Designing an antibody Fv against Extracellular metalloproteinase 3

The target, Extracellular metalloproteinase 3 (possibly a single domain of it): MPATDALQPPLTKAERQICKEYGGWTNFMQSMGLKPWDSDDAEEGKAILAAFAMRDKEEEDKAANNKTNSSSGSKSG

The starting antibody: VH: EVQLVESGGGLVQPGGSLRLSCAASGFTISNVYIHWVRQAPGKGLEWVASINPSDGSISYADSVKGRFTISADTSKNTAYLQMNSLRAEDTAVYYCARRSGFSYRGIMIFGAAYYWGQGTLVTVSS VL: DIQMTQSPSSLSASVGDRVTITCRASQSDDFGLAWYQQKPGKAPKLLIYSATKLRSGVPSRFSGSRSGTDFTLTISSLQPEDFATYYCQQAASERLTFGQGTKVEIK

Backbone model:
Amino acid sequence: MPATDALQPPLTKAERQICKEYGGWTNFMQSMGLKPWDSDDAEEGKAILAAFAMRDKEEEDKAANNKTNSSSGSKSG
Amino acid sequence: EVQLVESGGGLVQPGGSLRLSCAASGFTISNVYIHWVRQAPGKGLEWVASINPSDGSISYADSVKGRFTISADTSKNTAYLQMNSLRAEDTAVYYCARRSGFSYRGIMIFGAAYYWGQGTLVTVSS
Amino acid sequence: DIQMTQSPSSLSASVGDRVTITCRASQSDDFGLAWYQQKPGKAPKLLIYSATKLRSGVPSRFSGSRSGTDFTLTISSLQPEDFATYYCQQAASERLTFGQGTKVEIK
Repeated sequence: MPATDALQPPLTKAERQICKEYGGWTNFMQSMGLKPWDSDDAEEGKAILAAFAMRDKEEEDKAANNKTNSSSGSKSG
Repeated sequence: EVQLVESGGGLVQPGGSLRLSCAASGFTISNVYIHWVRQAPGKGLEWVASINPSDGSISYADSVKGRFTISADTSKNTAYLQMNSLRAEDTAVYYCARRSGFSYRGIMIFGAAYYWGQGTLVTVSS
Repeated sequence: DIQMTQSPSSLSASVGDRVTITCRASQSDDFGLAWYQQKPGKAPKLLIYSATKLRSGVPSRFSGSRSGTDFTLTISSLQPEDFATYYCQQAASERLTFGQGTKVEIK
């Protein structure tokens, strides 16, 4: 039941994008073994999203660095 | 509410055995890492062992490897530490703690230990 | 293996003092460092997660910072209830790596 999606705490743009990829707050929290309605679990879930977002930024930074070493083809669409 | 309650500590002679229990409530242990962390009198925190019941991952500190066995019974929502061949240096308060751990983009990302039990004292003395 | 070097091992301070505790990690690739407070006879209590983020319910006089592999816990104005031992802990693996601890004592 997605009713507990309404319990989503404030998230950054990057964190919301990751949460959406899991299918929303309830699905993300269940995937982490956490209860979306519990305040301590919600804080832990938000911390996990922040760690995932930091991992994504590290990968973006590596990709930007690698573009200086090789040409990338652009594709429409 | 999340709680962890350790039990099974006591006085034991060197070479003896004890089994510690960590009873969990308010969450399912099959979804997290459960850790045993000990603290000798007047000393710092020392990690002892970890288990993730969902995939059976187990790790031990070198100081206890071969003597201690961590296990879990998910039907009782309880983790255990079987301690054999006990030595005086095993004297400590033993805590259990919960921590999340997740694979993301090819690496493991671990959370902090938000929840700790109150500990159980093990004294190994002649 | 990540090793944590925590300093100082102890310090004496008065109520109202600014207190700084430092932890150095042997590696920089780290998704979080945690700080714990422990009072005698009690379990450790999480104060700071992800190096800089305050756990809900922890007073705002506590803060964490990072510069490379150096992590700092600061208490901006020490209160009587802050006399305790503090530990850093690296969250990079299933093995919990703790610093040696810093005992904050009343002067």

The site is mostly helical. A nonpolar patch (Met32, Ala47, Ile48, Ala51, Phe52, Met54) lies between the acidic Asp40, Asp41, Glu43 and Glu44 on one side and Arg55, Asp56 and Glu58 on the other. The antibody meets it chiefly through CDR-H3.

Antibody residues carry H: (heavy) or L: (light) and are numbered sequentially along each chain; unprefixed residues are the target's. Each variant is built on, and compared with, the best design so far, the incumbent. All structures and binding effects here are computed, not measured.

Variant 1. H:N31S shortens a CDR-H1 residue that rests against Gly33. The predicted consequence is preserved binding, so the incumbent stays. The serine only grazes Met32 and Gly33, suggesting that the original contact contributes little.

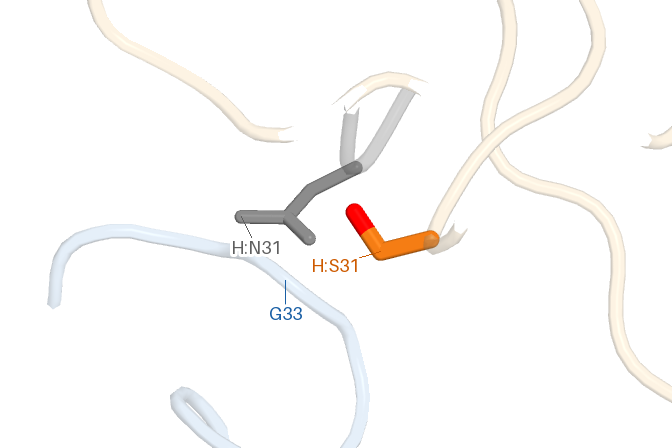
H:N31S beside Gly33, with the old side chain gray, the new one orange and the target blue. Dashes in these pictures mark polar contacts in a single prediction; the description keeps to bonds found in a majority of the models.

Variant 2. H:Y115K replaces a CDR-H3 tyrosine lying against Asp40. There is reason to expect binding that is neither stronger nor weaker, and the mutation is dropped. The lysine forms a salt bridge with Asp40, while H:Arg105 loses its backbone hydrogen bond to Arg55. Exposed charge pairs often gain little over contact with water, which may apply here.

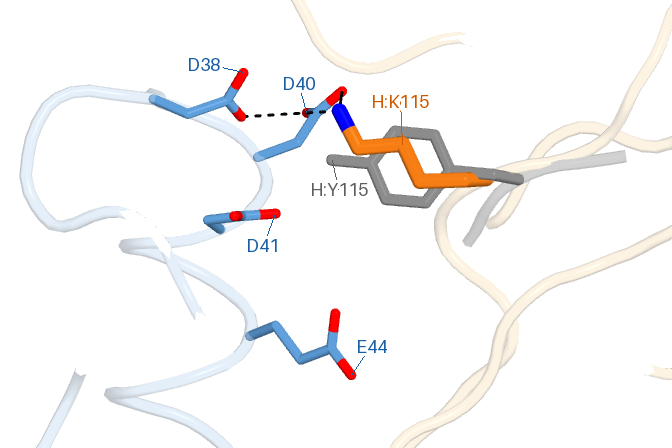
H:Y115K with Asp38, Asp40, Asp41 and Glu44.

Variant 3. H:G111I adds a side chain at a CDR-H3 position with no steady target contact. This form is predicted to perform better than the incumbent and replaces it. The isoleucine packs against Ala47 and Ile48, and H:Tyr114 also reaches Ala47. Covering this nonpolar surface probably outweighs the loss of backbone hydrogen bonds from H:Gly26 to Lys35 and from H:Arg105 to Arg55.

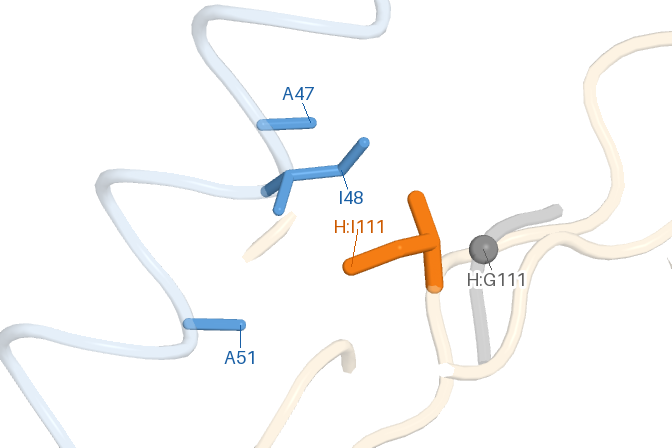
H:G111I with Ala47, Ile48 and Ala51.

Variant 4. H:R105S + L:D30N removes an arginine's salt bridges to Glu21 and Asp56, along with a CDR-L1 negative charge near Glu58. The modelled result is preserved binding, and neither mutation is kept. H:Ser105 lies against Arg55 and hydrogen-bonds to it through the backbone, while L:Asn30 has no steady partner. Either the salt bridges are worth little, or the new contacts and relieved repulsion compensate.

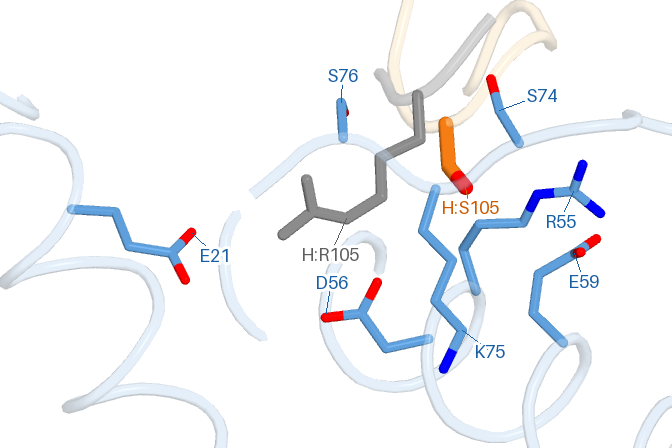
H:R105S with nearby residues including Glu21, Arg55 and Asp56.

Variant 5. H:Y104I + L:S50T alters a tyrosine that packs against Ile18, Phe52, Arg55 and Asp56 and hydrogen-bonds to Asp56, plus a CDR-L2 serine that skims Ala47, Ala50 and Met54. Binding is expected to be weaker, so the incumbent stands. H:Ile104 touches only Met32 and Phe52, while L:Thr50 settles against Ala50 and Ala51. Losing the tyrosine's reach and polar tip is a plausible cause, though the threonine may share responsibility.

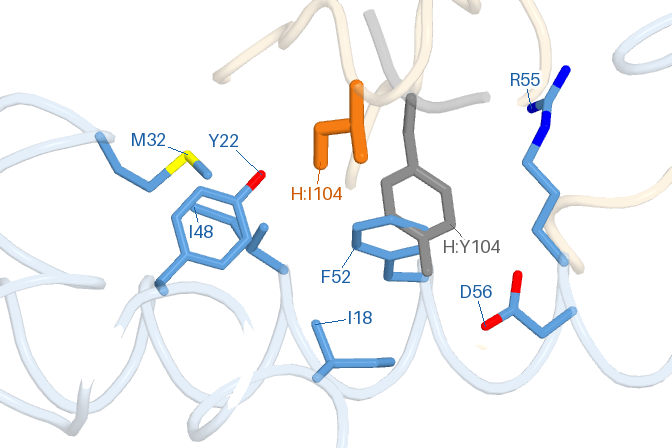
H:Y104I with neighbors including Ile18, Met32, Phe52, Arg55 and Asp56.

Variant 6. H:S100H + L:F31Y changes a serine hydrogen-bonded to Glu44 and a phenylalanine packed against Met54 and Arg55. In the model this form outperforms the incumbent, and both mutations are carried forward. The histidine retains the bond to Glu44, the tyrosine stays on Met54, and H:Tyr114 gains contact with Glu44. The larger side chains may fit more snugly, but the contacts reveal neither a clear cause nor which mutation matters.

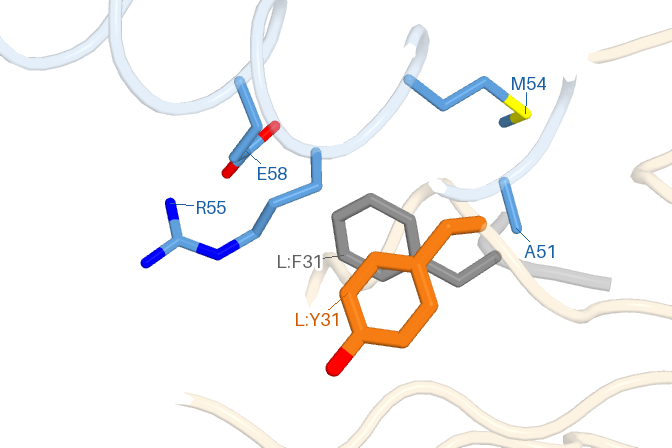
L:F31Y with Ala51, Met54, Arg55 and Glu58.

Variant 7. H:Y104R + L:R55K replaces the tyrosine spanning Ile18, Phe52, Arg55 and Asp56, and an arginine that just brushes Glu43. The computed consequence is unchanged binding, and the pair is set aside. H:Arg104 still packs against Ile18 and Phe52 and forms salt bridges with Glu21 and Asp56; L:Lys55 remains marginal. Together with variant 5, this suggests that H:104 needs length and a polar end more than an aromatic ring.

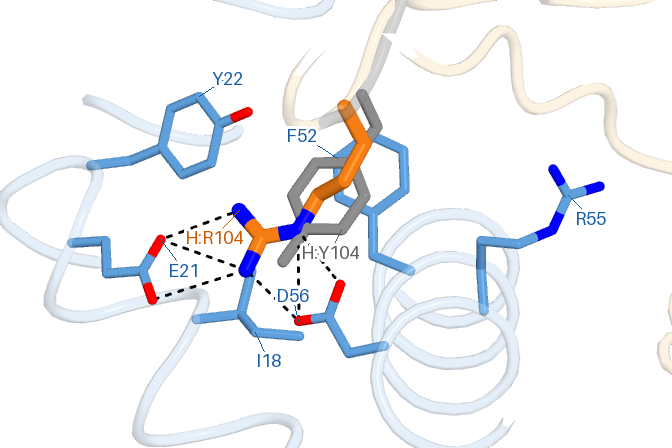
H:Y104R with neighbors including Ile18, Glu21, Phe52 and Asp56.

Variant 8. H:N31S returns on the current incumbent, where the asparagine has no steady target contact. There is reason to expect no change in binding, and the asparagine stays. The serine scarcely reaches Gly33, again pointing to a peripheral position.

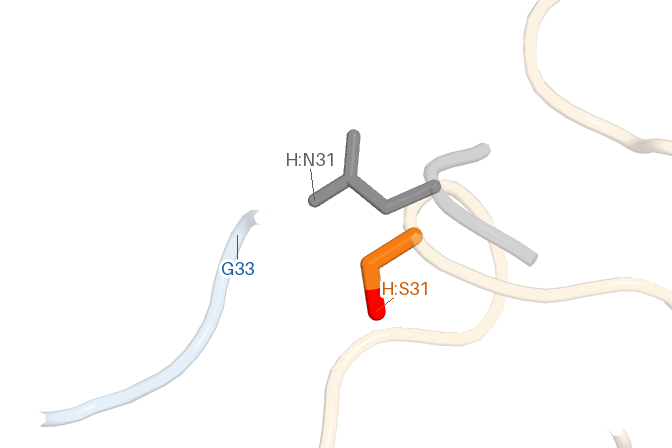
H:N31S next to Gly33.

Variant 9. L:D30W + L:L54Y puts aromatic rings in place of residues that lightly touch Glu58 and Glu43, respectively. This form is predicted to be on a par with the incumbent and is not adopted. The tryptophan packs against Met54 and Glu58 and hydrogen-bonds to the latter, while the tyrosine hardly engages Glu43. H:Ile109 loses contact with Ala51, so a gain at the rim may be offset at the center.

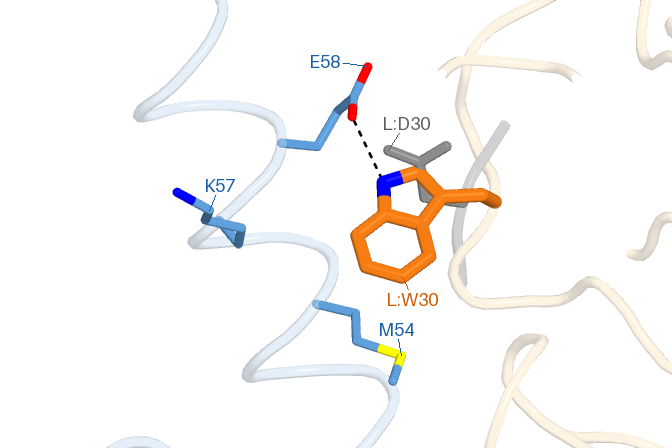
L:D30W with Met54, Lys57 and Glu58.

Variant 10. H:Y114W enlarges a ring lying across Glu43, Glu44 and Ala47. The predicted effect is preserved binding, leaving the incumbent in place. Tryptophan touches the same residues, so either ring appears able to cover this stretch of helix.

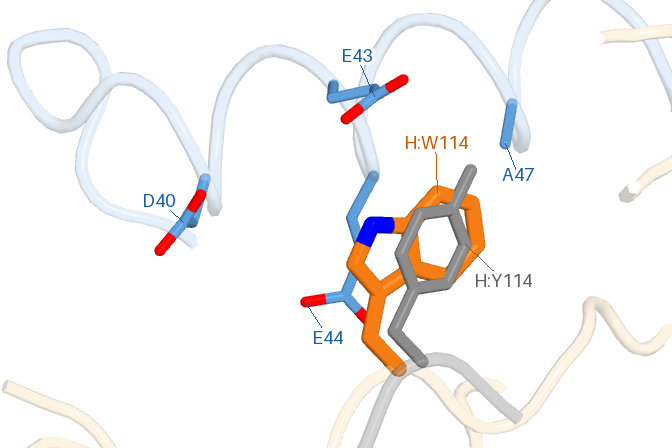
H:Y114W with Asp40, Glu43, Glu44 and Ala47.

Variant 11. L:Y31R exchanges the ring resting on Met54 for a flexible, positive side chain. Binding is expected to be neither stronger nor weaker, and the tyrosine is retained. The arginine makes only glancing contact with Met54, which suggests that close packing here is dispensable.

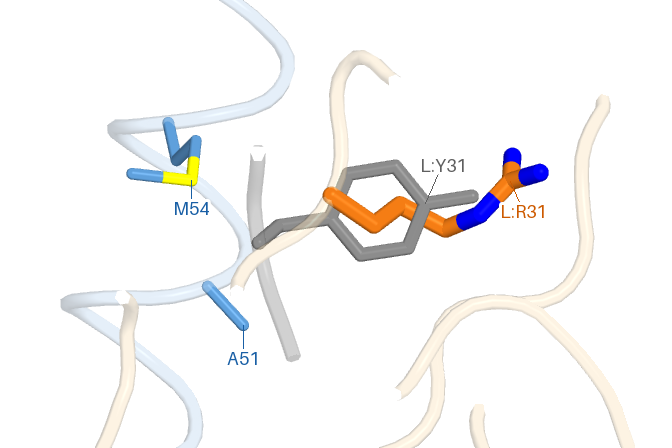
L:Y31R with Ala51 and Met54.

Variant 12. L:D30G removes an acidic side chain at the fringe of Glu58. The modelled form performs about as well as the incumbent, which stays. Glycine merely brushes Met54 and Glu58. With asparagine and tryptophan also tolerated in paired mutations, L:30 seems to have little influence.

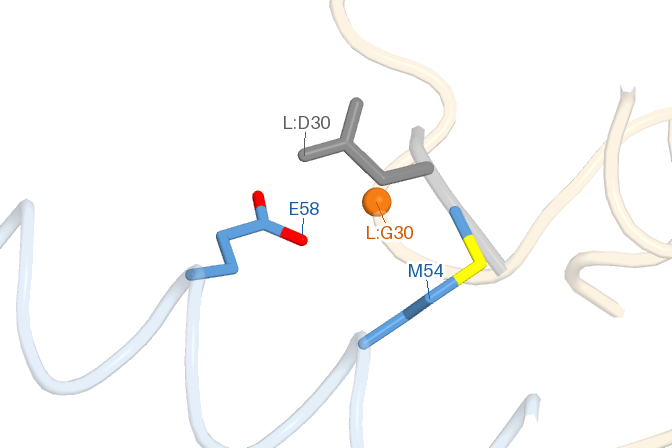
L:D30G with Met54 and Glu58.

Variant 13. L:Y49G + L:R55D strips a framework tyrosine from Ala47 and reverses a charge that lightly touches Glu43. The computed outcome is preserved binding, and neither mutation is kept. The glycine has no steady contact, L:Asp55 sits near the like-charged Glu43, and H:Val-sized and larger contacts shift as H:Ile107 leaves Arg55 and H:Ile109 leaves Ala51. A new hydrogen bond from L:Ser50 to the Ala47 backbone may compensate, but the contacts do not fully explain the tolerance.

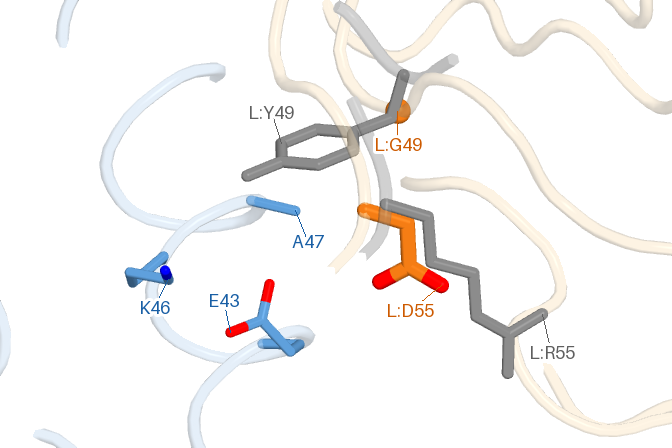
L:Y49G + L:R55D with Glu43, Lys46 and Ala47.

Variant 14. H:F102S shrinks a CDR-H3 residue packed against Met32, Ile48 and Phe52. There is reason to expect stronger binding, and this variant becomes the incumbent. Serine still touches Met32 and Phe52, while H:His100 now packs against Ile48. H:Arg98 gains a salt bridge with Asp41, and H:Gly26 regains its bond to Lys35. The bulky ring may have kept its neighbors from seating well.

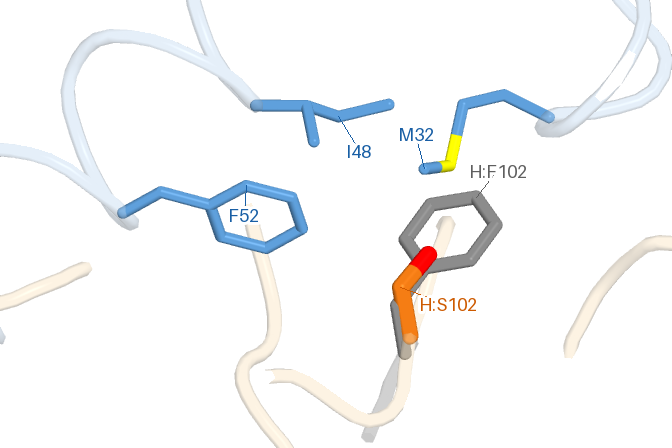
H:F102S with Met32, Ile48 and Phe52.

Variant 15. L:Y49F removes the hydroxyl from a tyrosine now touching Glu43 and Ala47. This form is predicted to match the incumbent and is not carried forward. The ring stays on Ala47 but leaves Glu43, and salt bridges from H:Arg98 to Asp41 and from L:Lys53 to Glu15 disappear. As in variant 13, the tyrosine appears nonessential.

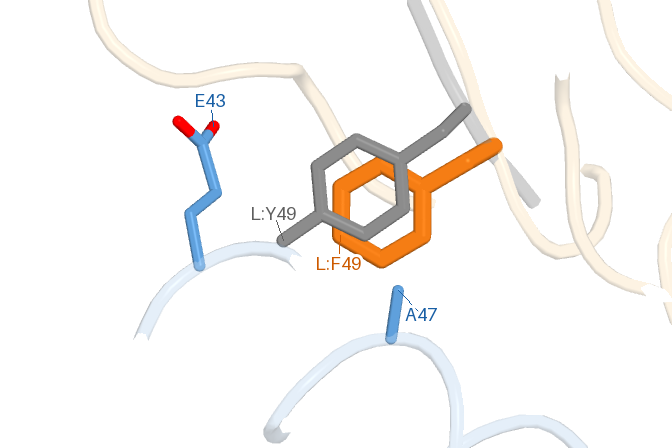
L:Y49F with Glu43 and Ala47.

Variant 16. H:H100D + H:Y114E places acids at two positions. The histidine packs against Met32 and Ile48 and hydrogen-bonds to the Met32 backbone; the tyrosine covers Glu43, Glu44 and Ala47. The predicted consequence is greatly weakened binding, and the incumbent stands. The complex cannot be modelled with confidence, so new contacts are unknown. Repulsion from the acidic helix and lost packing are likely causes, though the mutations cannot be judged separately.

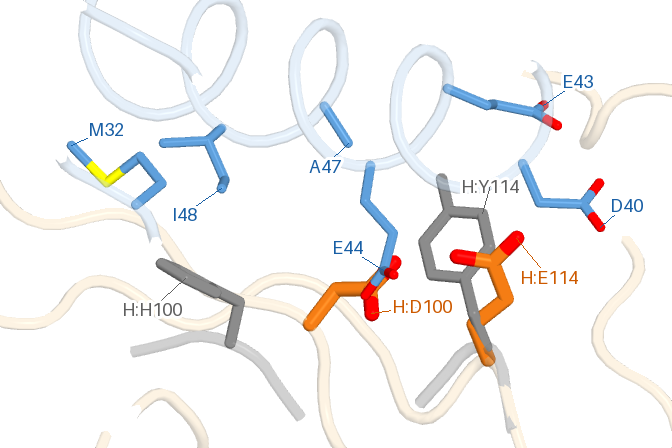
H:H100D + H:Y114E laid onto the incumbent's pose, with Met32, Asp40, Glu43, Glu44, Ala47 and Ile48.

Variant 17. H:I107V + H:Y114W trims an isoleucine resting on Arg55 and enlarges the ring over Glu43, Glu44 and Ala47. Binding is expected to be stronger, and both mutations are adopted. Each new residue keeps its predecessor's partners, while H:Tyr115 gains a hydrogen bond to Asp41 and H:Ser102 leaves Met32 and Phe52. The loop may sit slightly differently. Tryptophan alone was neutral on an earlier incumbent and valine is untested alone, so neither can take the credit.

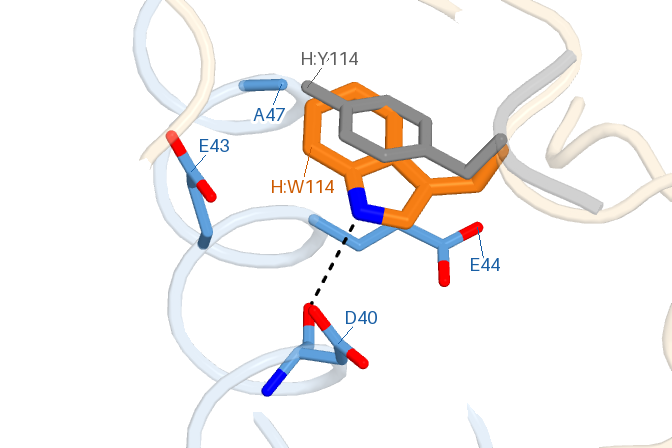
H:Y114W with Asp40, Glu43, Glu44 and Ala47.

The best design overall carries H:S100H + H:F102S + H:I107V + H:G111I + H:Y114W + L:F31Y. It has a confidently modelled interface and is predicted to bind far better than the starting antibody.

Its sequence: VH: EVQLVESGGGLVQPGGSLRLSCAASGFTISNVYIHWVRQAPGKGLEWVASINPSDGSISYADSVKGRFTISADTSKNTAYLQMNSLRAEDTAVYYCARRHGSSYRGVMIFIAAWYWGQGTLVTVSS VL: DIQMTQSPSSLSASVGDRVTITCRASQSDDYGLAWYQQKPGKAPKLLIYSATKLRSGVPSRFSGSRSGTDFTLTISSLQPEDFATYYCQQAASERLTFGQGTKVEIK

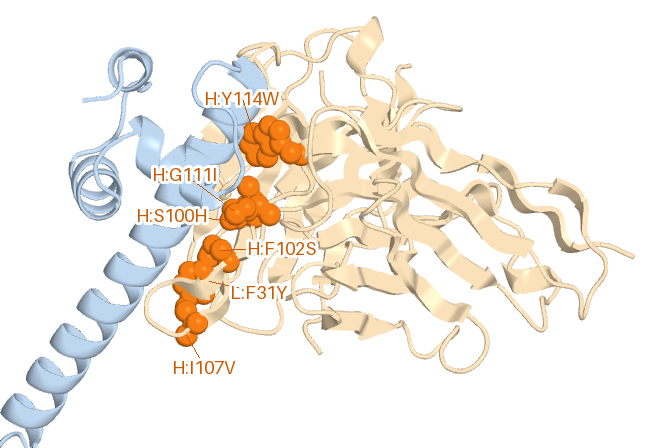
The final complex, with the target pale blue, the antibody pale orange and the mutated side chains as orange spheres.

The predictions favor a CDR-H3 that covers the nonpolar patch without crowding it. That means a branched hydrophobic residue at H:111 over Ala47 and Ile48, and a small residue at H:102. Around them, the best model places H:His100 on Met32 and Ile48, H:Ile109 on Ala51, Phe52 and Arg55, and H:Val107 on Arg55. H:104 appears to need a long side chain with a polar tip, tyrosine or arginine, reaching Ile18, Phe52 and Asp56. H:114 suits a large aromatic ring across Glu43, Glu44 and Ala47, with H:Arg98 pairing with Glu44 nearby.

H:31, L:30 and L:49 look permissive, and extra salt bridges at the rim bring no predicted gain. The predictions argue against isoleucine at H:104 combined with threonine at L:50, and most strongly against acids at both H:100 and H:114, beside the target's own cluster of negative charge.